# Fitting an antibody to a monooxygenase surface

How can an antibody grip a surface that mixes oily side chains with long, positively charged ones? The target, an antibiotic biosynthesis monooxygenase from Emticicia (possibly just one domain of it), presents prolines, valines and aromatic rings alongside arginines. Nonpolar groups need close covering, while charges need water or a polar partner.

Target sequence: MKIFLLLTGLLCFQQLAFSQNKVLEIVTIEIKEGTNKDFEDAITKAKAVISKAKGFISYEAKHCIEQENKYVFLIYWESVEAHMKGFRESDLYKEYRSFLAPFFKTPPVVQHFN

Starting antibody Fv: VH: QVQLVQSGAEVKKPGSSVKVSCKASGYTFATEVYHWVRQAPGQGLEWIGYIQSYFDFIEYNQKFKDKATITADESTNTAYMELSSLRSEDTAVYYCARQLGALDYWGQGTLVTVSS VL: DIQMTQSPSTLSASVGDRVTITCSASSSVKDLHWYQQKPGKAPKLLIYTASKRVSGVPARFSGSGSGTEFTLTISSLQPDDFATYYCHQYDEIPWTFGQGTKVEVK

Co-folded model of the target and the binder:
Amino acid sequence: MKIFLLLTGLLCFQQLAFSQNKVLEIVTIEIKEGTNKDFEDAITKAKAVISKAKGFISYEAKHCIEQENKYVFLIYWESVEAHMKGFRESDLYKEYRSFLAPFFKTPPVVQHFN
Amino acid sequence: QVQLVQSGAEVKKPGSSVKVSCKASGYTFATEVYHWVRQAPGQGLEWIGYIQSYFDFIEYNQKFKDKATITADESTNTAYMELSSLRSEDTAVYYCARQLGALDYWGQGTLVTVSS
Amino acid sequence: DIQMTQSPSTLSASVGDRVTITCSASSSVKDLHWYQQKPGKAPKLLIYTASKRVSGVPARFSGSGSGTEFTLTISSLQPDDFATYYCHQYDEIPWTFGQGTKVEVK
């Protein structure tokens, strides 16, 4: 989703839609053995929660072909601040985490890209 | 460069507690994983536990579950380890280490001496 | 718990010697790492994932092995290499270190 910054007088409804410096969050996850089906169900619930966050753009989850217990999340945010300050410090984040954290075998790797 | 700066050496009496700090420089504290490792005098390395504050994900070596409490403060980029009910066998150097794959970055160590 | 057993516990060697240190795991491991520690200093990562040398580590250090048996080799020992070496597994909690191998002057 592109963010439009509108600088208008009273004459215009429209919008300047342009691709801002949106941020890609990549989360690399290893899950406990034998929990794939339940984890994938939990992802669906977690996605519904994170999609309500201000500054959230999109979310994909991918399952690693070569490593059965490895997943990656690709999450676009309007800014690092929307993710790290807005979402991460919210009650939405607590709910999001509660669906996912029980499945982690090791701490996920979380990185931001622009 | 990332640096891990630990609090200074402590001399403690048996039965007391101590809180060791590990301050990280840099800007990725919440997403990084911080470990605590001890080394008793003349002995090898022993893993205590880790924390990733991003997910509030904390794991302990069961040997230390009732001895150590690991916490973090994101506002000061500081990881902590508190040791309770100190005994003479708790005398050791305590290291914090940041995980980047393996344990790539280590603090300078904090000597805790427990003596009557 | 995965037990990590290093051999030998102490090794006396001269500058120029080829040094081999072994690490045996009680069950198969994939994430095996090697650390060097000098007296009064924190450990330093040398080799990660059994065989990959950290940037800046001299080429005389090499790692090999898989499954349950791993080796660290120093092809031509230098004065700076007298230290204690630890293997470390990161496959399951508790993360365990080997007992250490002290490489000392013959």

All structures and binding outcomes here are computer predictions, with nothing measured. Binder residues are marked HC (heavy chain) or LC (light chain), and unmarked residues belong to the target. Numbering runs sequentially along each chain rather than following an antibody scheme.

The starting design binds mainly through CDR-H2, which touches helical residues including His83, Met84, Arg88 and Arg97, and the loop from Phe104 to Pro108. It serves as the first lead, and each round modifies the current lead.

## CDR-H2 between the helices and the proline loop

Problem 1. Does changing HC tyrosine 50 to serine, tyrosine 54 to histidine and phenylalanine 57 to leucine enhance predicted affinity over the current lead?

Solution. No, predicted affinity is diminished. HC Ser50 loses the tyrosine's contact with Pro107. HC His54 hydrogen-bonds to Arg88 and still touches Val110, but gives up the bonds to Glu25 and His83 and the packing against His83 and Met84. HC Leu57 keeps Phe104 and Pro107 but loses Thr106. Smaller side chains probably cover this surface less well, though their individual effects cannot be separated.

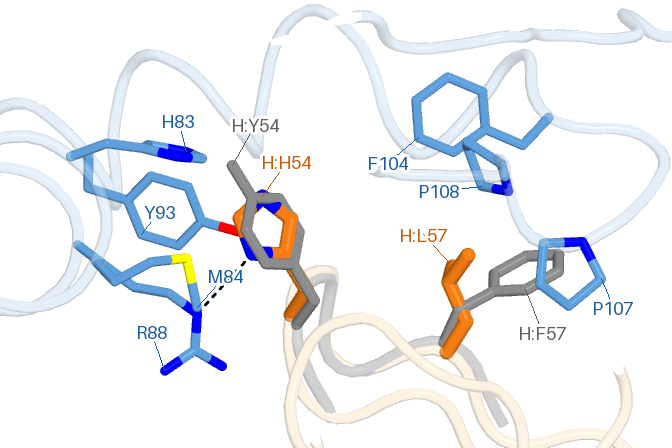
HC tyrosine 54 to histidine and phenylalanine 57 to leucine near His83, Arg88, Phe104 and Pro107, with old side chains gray, new ones orange and target residues blue. Only one of the repeated predictions is pictured each time, with dashes for its possible hydrogen bonds; the text follows the consensus of the predictions, so the two can differ.

Problem 2. Gain, loss or no change from HC tyrosine 54 to arginine with aspartate 56 to serine?

Solution. A large predicted loss. No reliable pose emerges, so any explanation rests on the old contacts. HC Tyr54 lies against Arg88, which could repel another arginine, and serine cannot reproduce the salt bridge from HC Asp56 to Arg97.

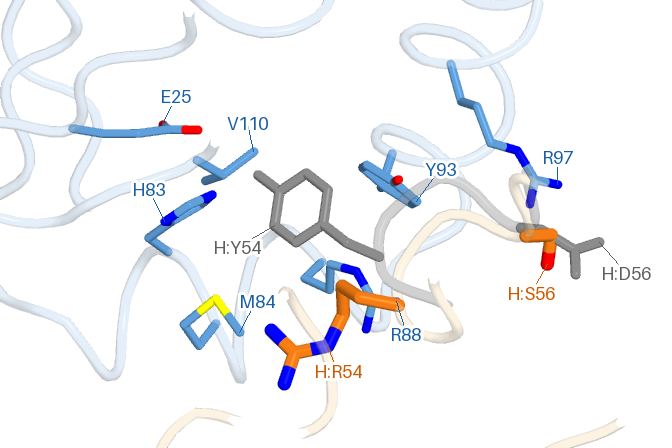
HC tyrosine 54 to arginine and aspartate 56 to serine, laid onto the earlier pose near His83, Arg88 and Arg97.

Problem 3. Does HC phenylalanine 57 to arginine make the antibody stick better?

Solution. No, modelled binding is worse. The arginine touches Phe104 and hydrogen-bonds to the backbone of Ala101, but leaves Thr106 and Pro107. HC Gln52 also stops packing on Pro107. New contacts from HC Thr31 to Met84 and HC Tyr54 to Tyr93 do not compensate, suggesting that nonpolar cover of the proline matters more.

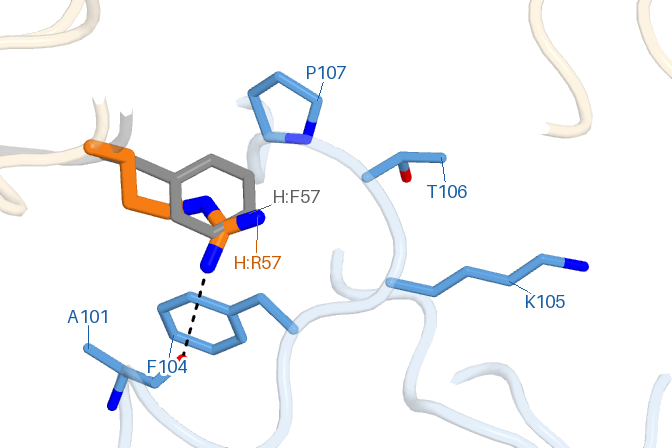
HC phenylalanine 57 to arginine beside Ala101, Phe104, Thr106 and Pro107.

Problem 4. Is affinity enhanced by HC tyrosine 54 to valine with phenylalanine 57 to tyrosine?

Solution. No, computed affinity falls, and the pose is uncertain. Valine lacks the reach and hydroxyl of HC Tyr54, while the other substitution adds a polar group near the proline loop. Either could contribute.

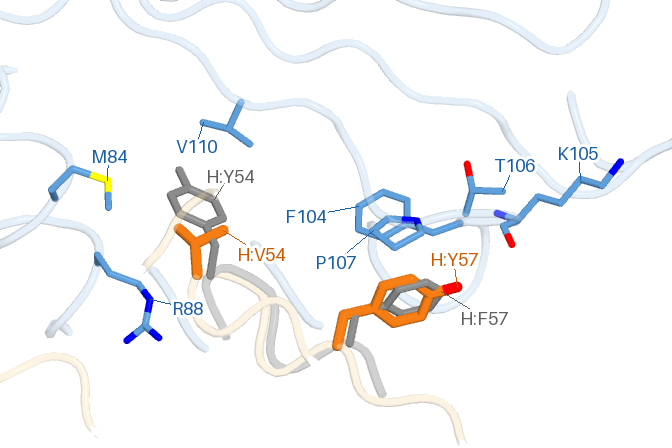
HC tyrosine 54 to valine and phenylalanine 57 to tyrosine near Met84, Arg88, Phe104 and Pro107.

Problem 5. Gain, loss or no change from HC tyrosine 54 to asparagine with phenylalanine 57 to asparagine?

Solution. A large loss is predicted, with no dependable placement of the antibody. Two short, polar amides probably cannot replace the broad packing surfaces of two rings.

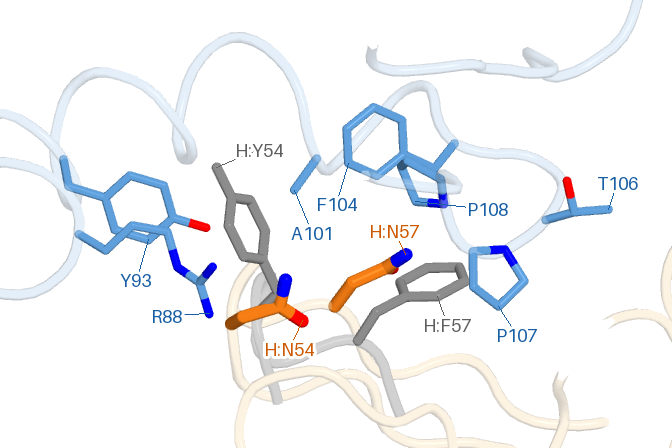
HC tyrosine 54 and phenylalanine 57, each to asparagine, near Arg88, Tyr93, Phe104 and Pro107.

Problem 6. Would HC serine 53 to aspartate improve binding?

Solution. No, predicted binding stays roughly where it was. The backbone hydrogen bond to Arg88 survives and a salt bridge joins it, while HC Thr31 gains Met84 and HC Tyr54 gains Tyr93. Arg88 already pairs with HC Glu74 in the framework, so a second acid may add little beyond the cost of shedding its water. The starting design remains the current lead.

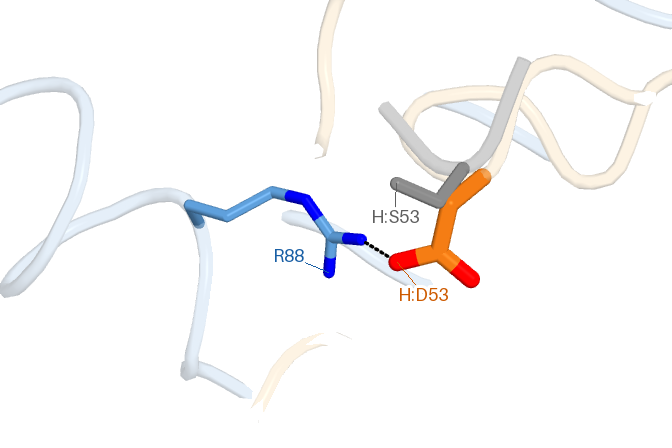
HC serine 53 to aspartate beside Arg88.

Problem 7. Does the variant with HC tyrosine 50 to methionine and phenylalanine 57 to aspartate show enhanced affinity?

Solution. No, predicted affinity is greatly diminished, and the complex cannot be modelled with confidence. Both original rings rest on Pro107. Replacing one with a flexible chain and the other with a charge plausibly disrupts that nonpolar patch.

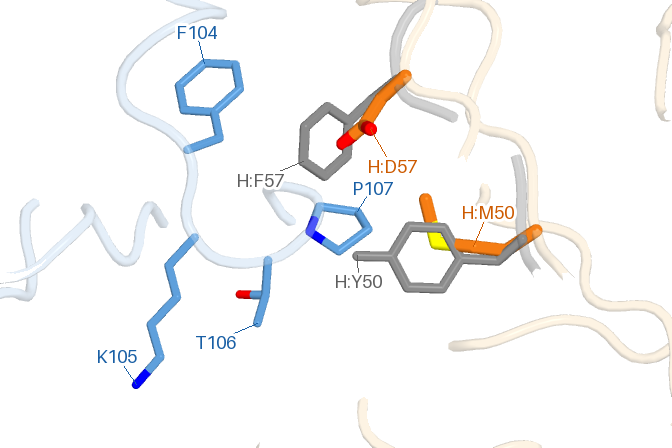
HC tyrosine 50 to methionine and phenylalanine 57 to aspartate near Phe104, Thr106 and Pro107.

## The light chain near Lys105

Problem 8. Gain, loss or no change from LC aspartate 91 to glycine?

Solution. No real change is predicted. This CDR-L3 aspartate only grazes Lys105, and glycine makes no lasting contact. Opposite charges that scarcely meet probably contribute little.

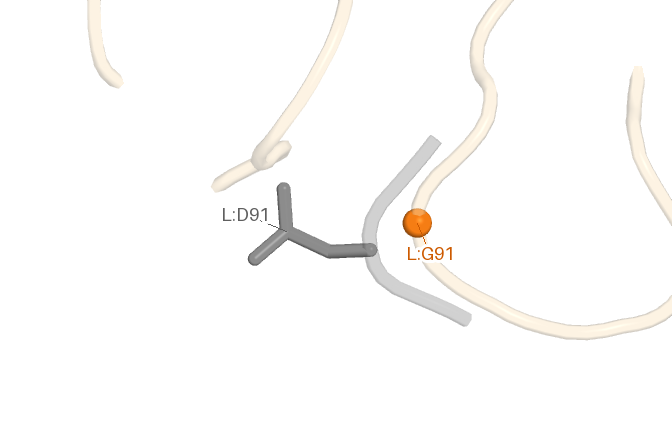
LC aspartate 91 to glycine, with no target residue close enough to draw.

## The helical face around Met84 and Arg97

Problem 9. Does HC alanine 30 to threonine, together with aspartate 56 to glutamate, help the antibody hold on?

Solution. Yes, predicted binding improves greatly. In CDR-H1, HC Thr30 packs against Met84, which alanine only brushed. HC Glu56 keeps the salt bridge to Arg97 and adds packing and a backbone hydrogen bond with it. HC Tyr54 gains Tyr93 but loses its bond to Glu25. Slightly longer side chains seem to close gaps, although neither substitution is tested alone. Both are carried forward in the current lead.

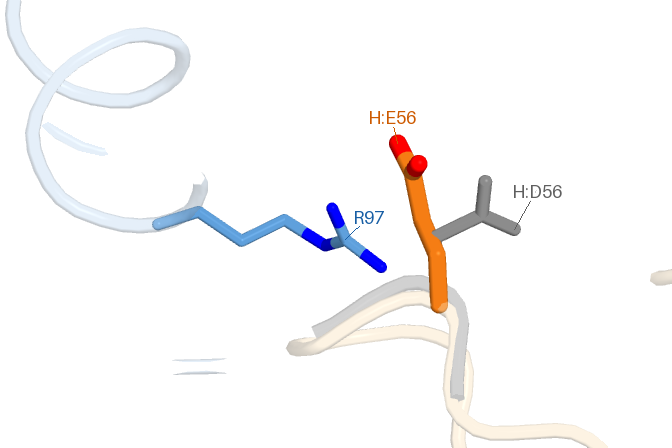
HC aspartate 56 to glutamate beside Arg97.

Problem 10. Does HC threonine 28 to methionine enhance affinity over the current lead?

Solution. No, computed affinity is comparable. Threonine has no stable target contact at this CDR-H1 position, whereas methionine reaches Met84. Restraining a flexible side chain may cost about what that contact provides. The substitution is not kept.

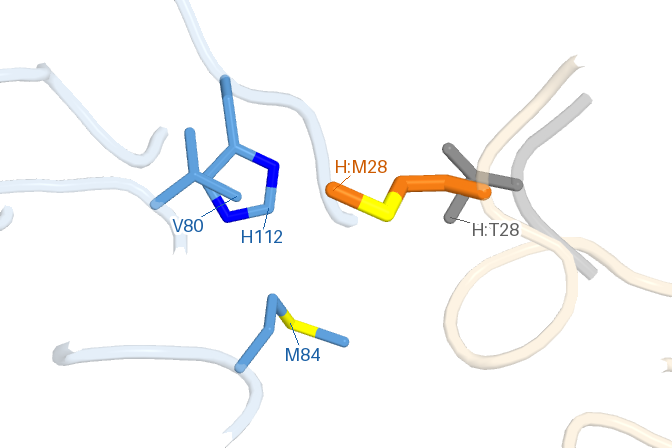
HC threonine 28 to methionine near Val80, Met84 and His112.

## Around Arg88 and Pro107

Problem 11. Gain, loss or no change from HC serine 53 to aspartate, tyrosine 54 to glutamate and phenylalanine 57 to valine?

Solution. A large predicted loss, without a trustworthy pose. HC Asp53 alone was tolerated in round 6, which casts suspicion on the other two substitutions. Glutamate may complement the charge of Arg88, but it is a poor replacement for a ring that also packs on His83, Met84, Tyr93 and Val110.

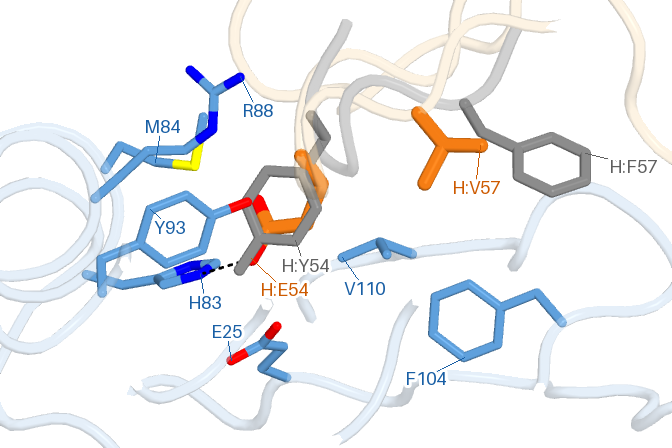
HC tyrosine 54 to glutamate and phenylalanine 57 to valine near His83, Met84, Arg88, Tyr93 and Phe104.

Problem 12. Does HC tyrosine 50 to aspartate tighten binding?

Solution. No, modelled binding is far worse. The tyrosine rests against Pro107, which aspartate hardly reaches, and a new hydrogen bond from HC Thr31 to the Val110 backbone does not make up the difference. Aromatic faces pack well on proline rings, so this single substitution suggests that the packing matters, that charge is unwelcome here, or both.

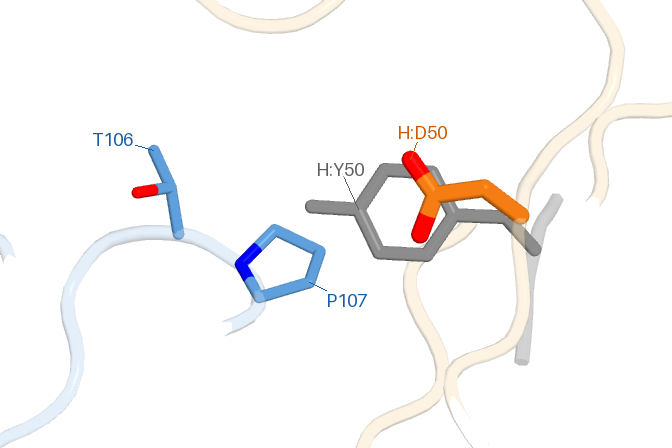
HC tyrosine 50 to aspartate beside Thr106 and Pro107.

Problem 13. Is affinity enhanced by HC phenylalanine 57 to isoleucine?

Solution. Yes, predicted affinity is enhanced. Isoleucine keeps Pro107 while giving up Phe104 and Thr106, so the contacts alone do not explain the gain. Its compact, branched shape may suit the loop better. Leucine and valine appeared here only alongside other substitutions, so their poorer results do not contradict this. HC Ile57 joins the current lead.

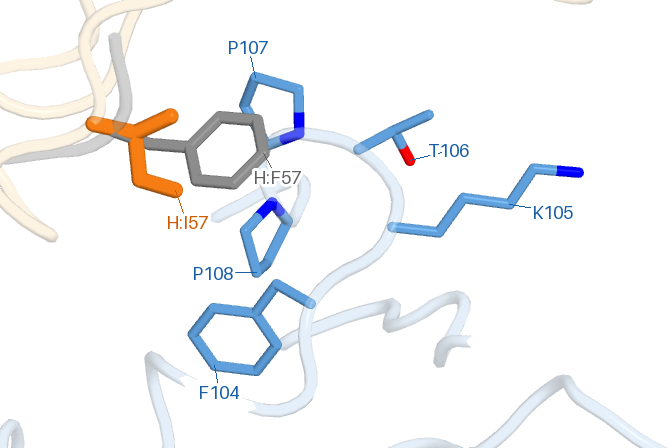
HC phenylalanine 57 to isoleucine beside the loop from Phe104 to Pro108.

## The rim and the strand at Val109

Problem 14. With HC Ile57 in place, does HC threonine 28 to methionine bring a gain, a loss or no change?

Solution. Essentially no change in the prediction. Methionine again adds a contact with Met84, as in round 10, and again is not kept. An extra contact need not bring an advantage.

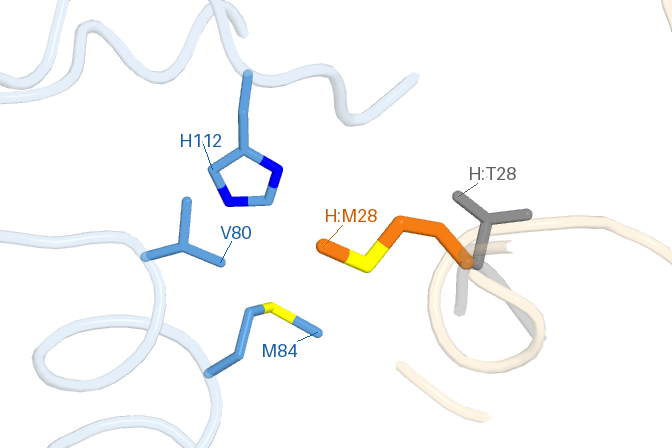
HC threonine 28 to methionine beside Val80, Met84 and His112.

Problem 15. Does LC valine 54 to phenylalanine make the antibody stick better?

Solution. No, expected binding stays about the same. Neither side chain at this CDR-L2 position touches the target consistently, so the larger ring apparently has nothing there to cover.

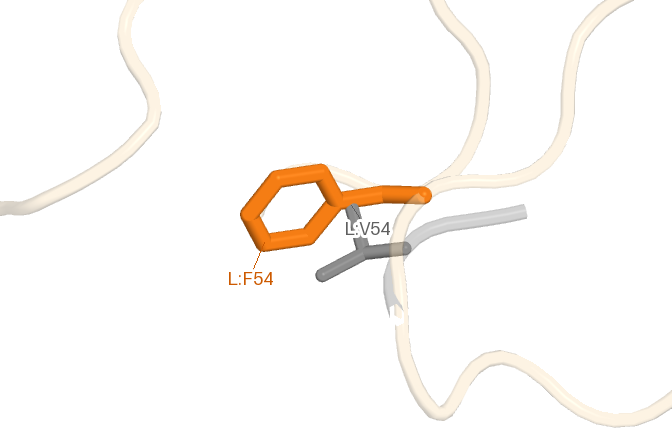
LC valine 54 to phenylalanine, with no target residue near enough to show.

Problem 16. Does combining HC glycine 101 to histidine, HC leucine 103 to isoleucine and LC tryptophan 95 to leucine enhance affinity?

Solution. Yes, computed affinity is enhanced. In CDR-H3, HC His101 packs on Val109, where glycine offered no side chain. HC position 103 and LC position 95, in CDR-L3, have no steady target contact before or after. The histidine is the visible explanation, but the other two could reshape the loops, so credit stays shared. All three are kept.

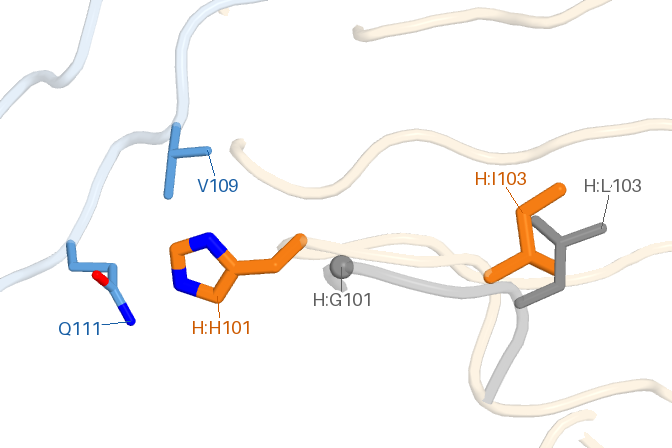
HC glycine 101 to histidine and leucine 103 to isoleucine near Val109 and Gln111.

## What this target wants

The round 16 design is the best overall, with a confidently modelled interface and far better predicted binding than the start. It carries HC Thr30, Glu56, Ile57, His101 and Ile103, plus LC Leu95.

Final sequence: VH: QVQLVQSGAEVKKPGSSVKVSCKASGYTFTTEVYHWVRQAPGQGLEWIGYIQSYFEIIEYNQKFKDKATITADESTNTAYMELSSLRSEDTAVYYCARQLHAIDYWGQGTLVTVSS VL: DIQMTQSPSTLSASVGDRVTITCSASSSVKDLHWYQQKPGKAPKLLIYTASKRVSGVPARFSGSGSGTEFTLTISSLQPDDFATYYCHQYDEIPLTFGQGTKVEVK

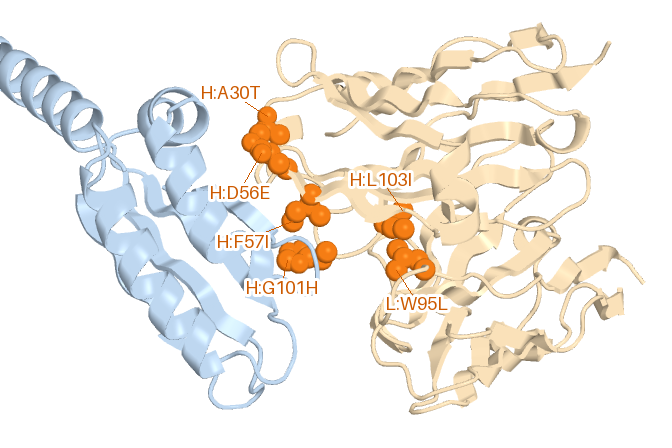
The whole final complex, with the target pale blue, the binder pale orange and side chains that differ from the start as orange spheres.

The predictions favor an interface centered on CDR-H2. HC Tyr54 supplies a large ring and hydrogen bonds among His83, Met84, Arg88, Tyr93 and Val110. Every variant replacing it fares worse, although it is never changed alone. Pro107 favors uncharged cover from an aromatic HC Tyr50 and a compact, nonpolar HC Ile57. Further support comes from residues never varied: HC Val33 on Pro107, HC Gln52 on Pro107 and the Pro108 backbone, and HC Phe55 on Val27, Phe104 and Pro108.

In the favored design, each arginine has an acidic partner, HC Glu56 for Arg97 and HC Glu74 for Arg88. HC Thr30 and Thr31 cover Met84, while HC Leu100 and His101 extend the packing to Val109.

The predictions argue against charge at HC positions 50 and 57, and against combinations that shrink or charge HC position 54. They show little benefit from another acid at HC 53, methionine at HC 28, or the substitutions tried at LC 54 and LC 91.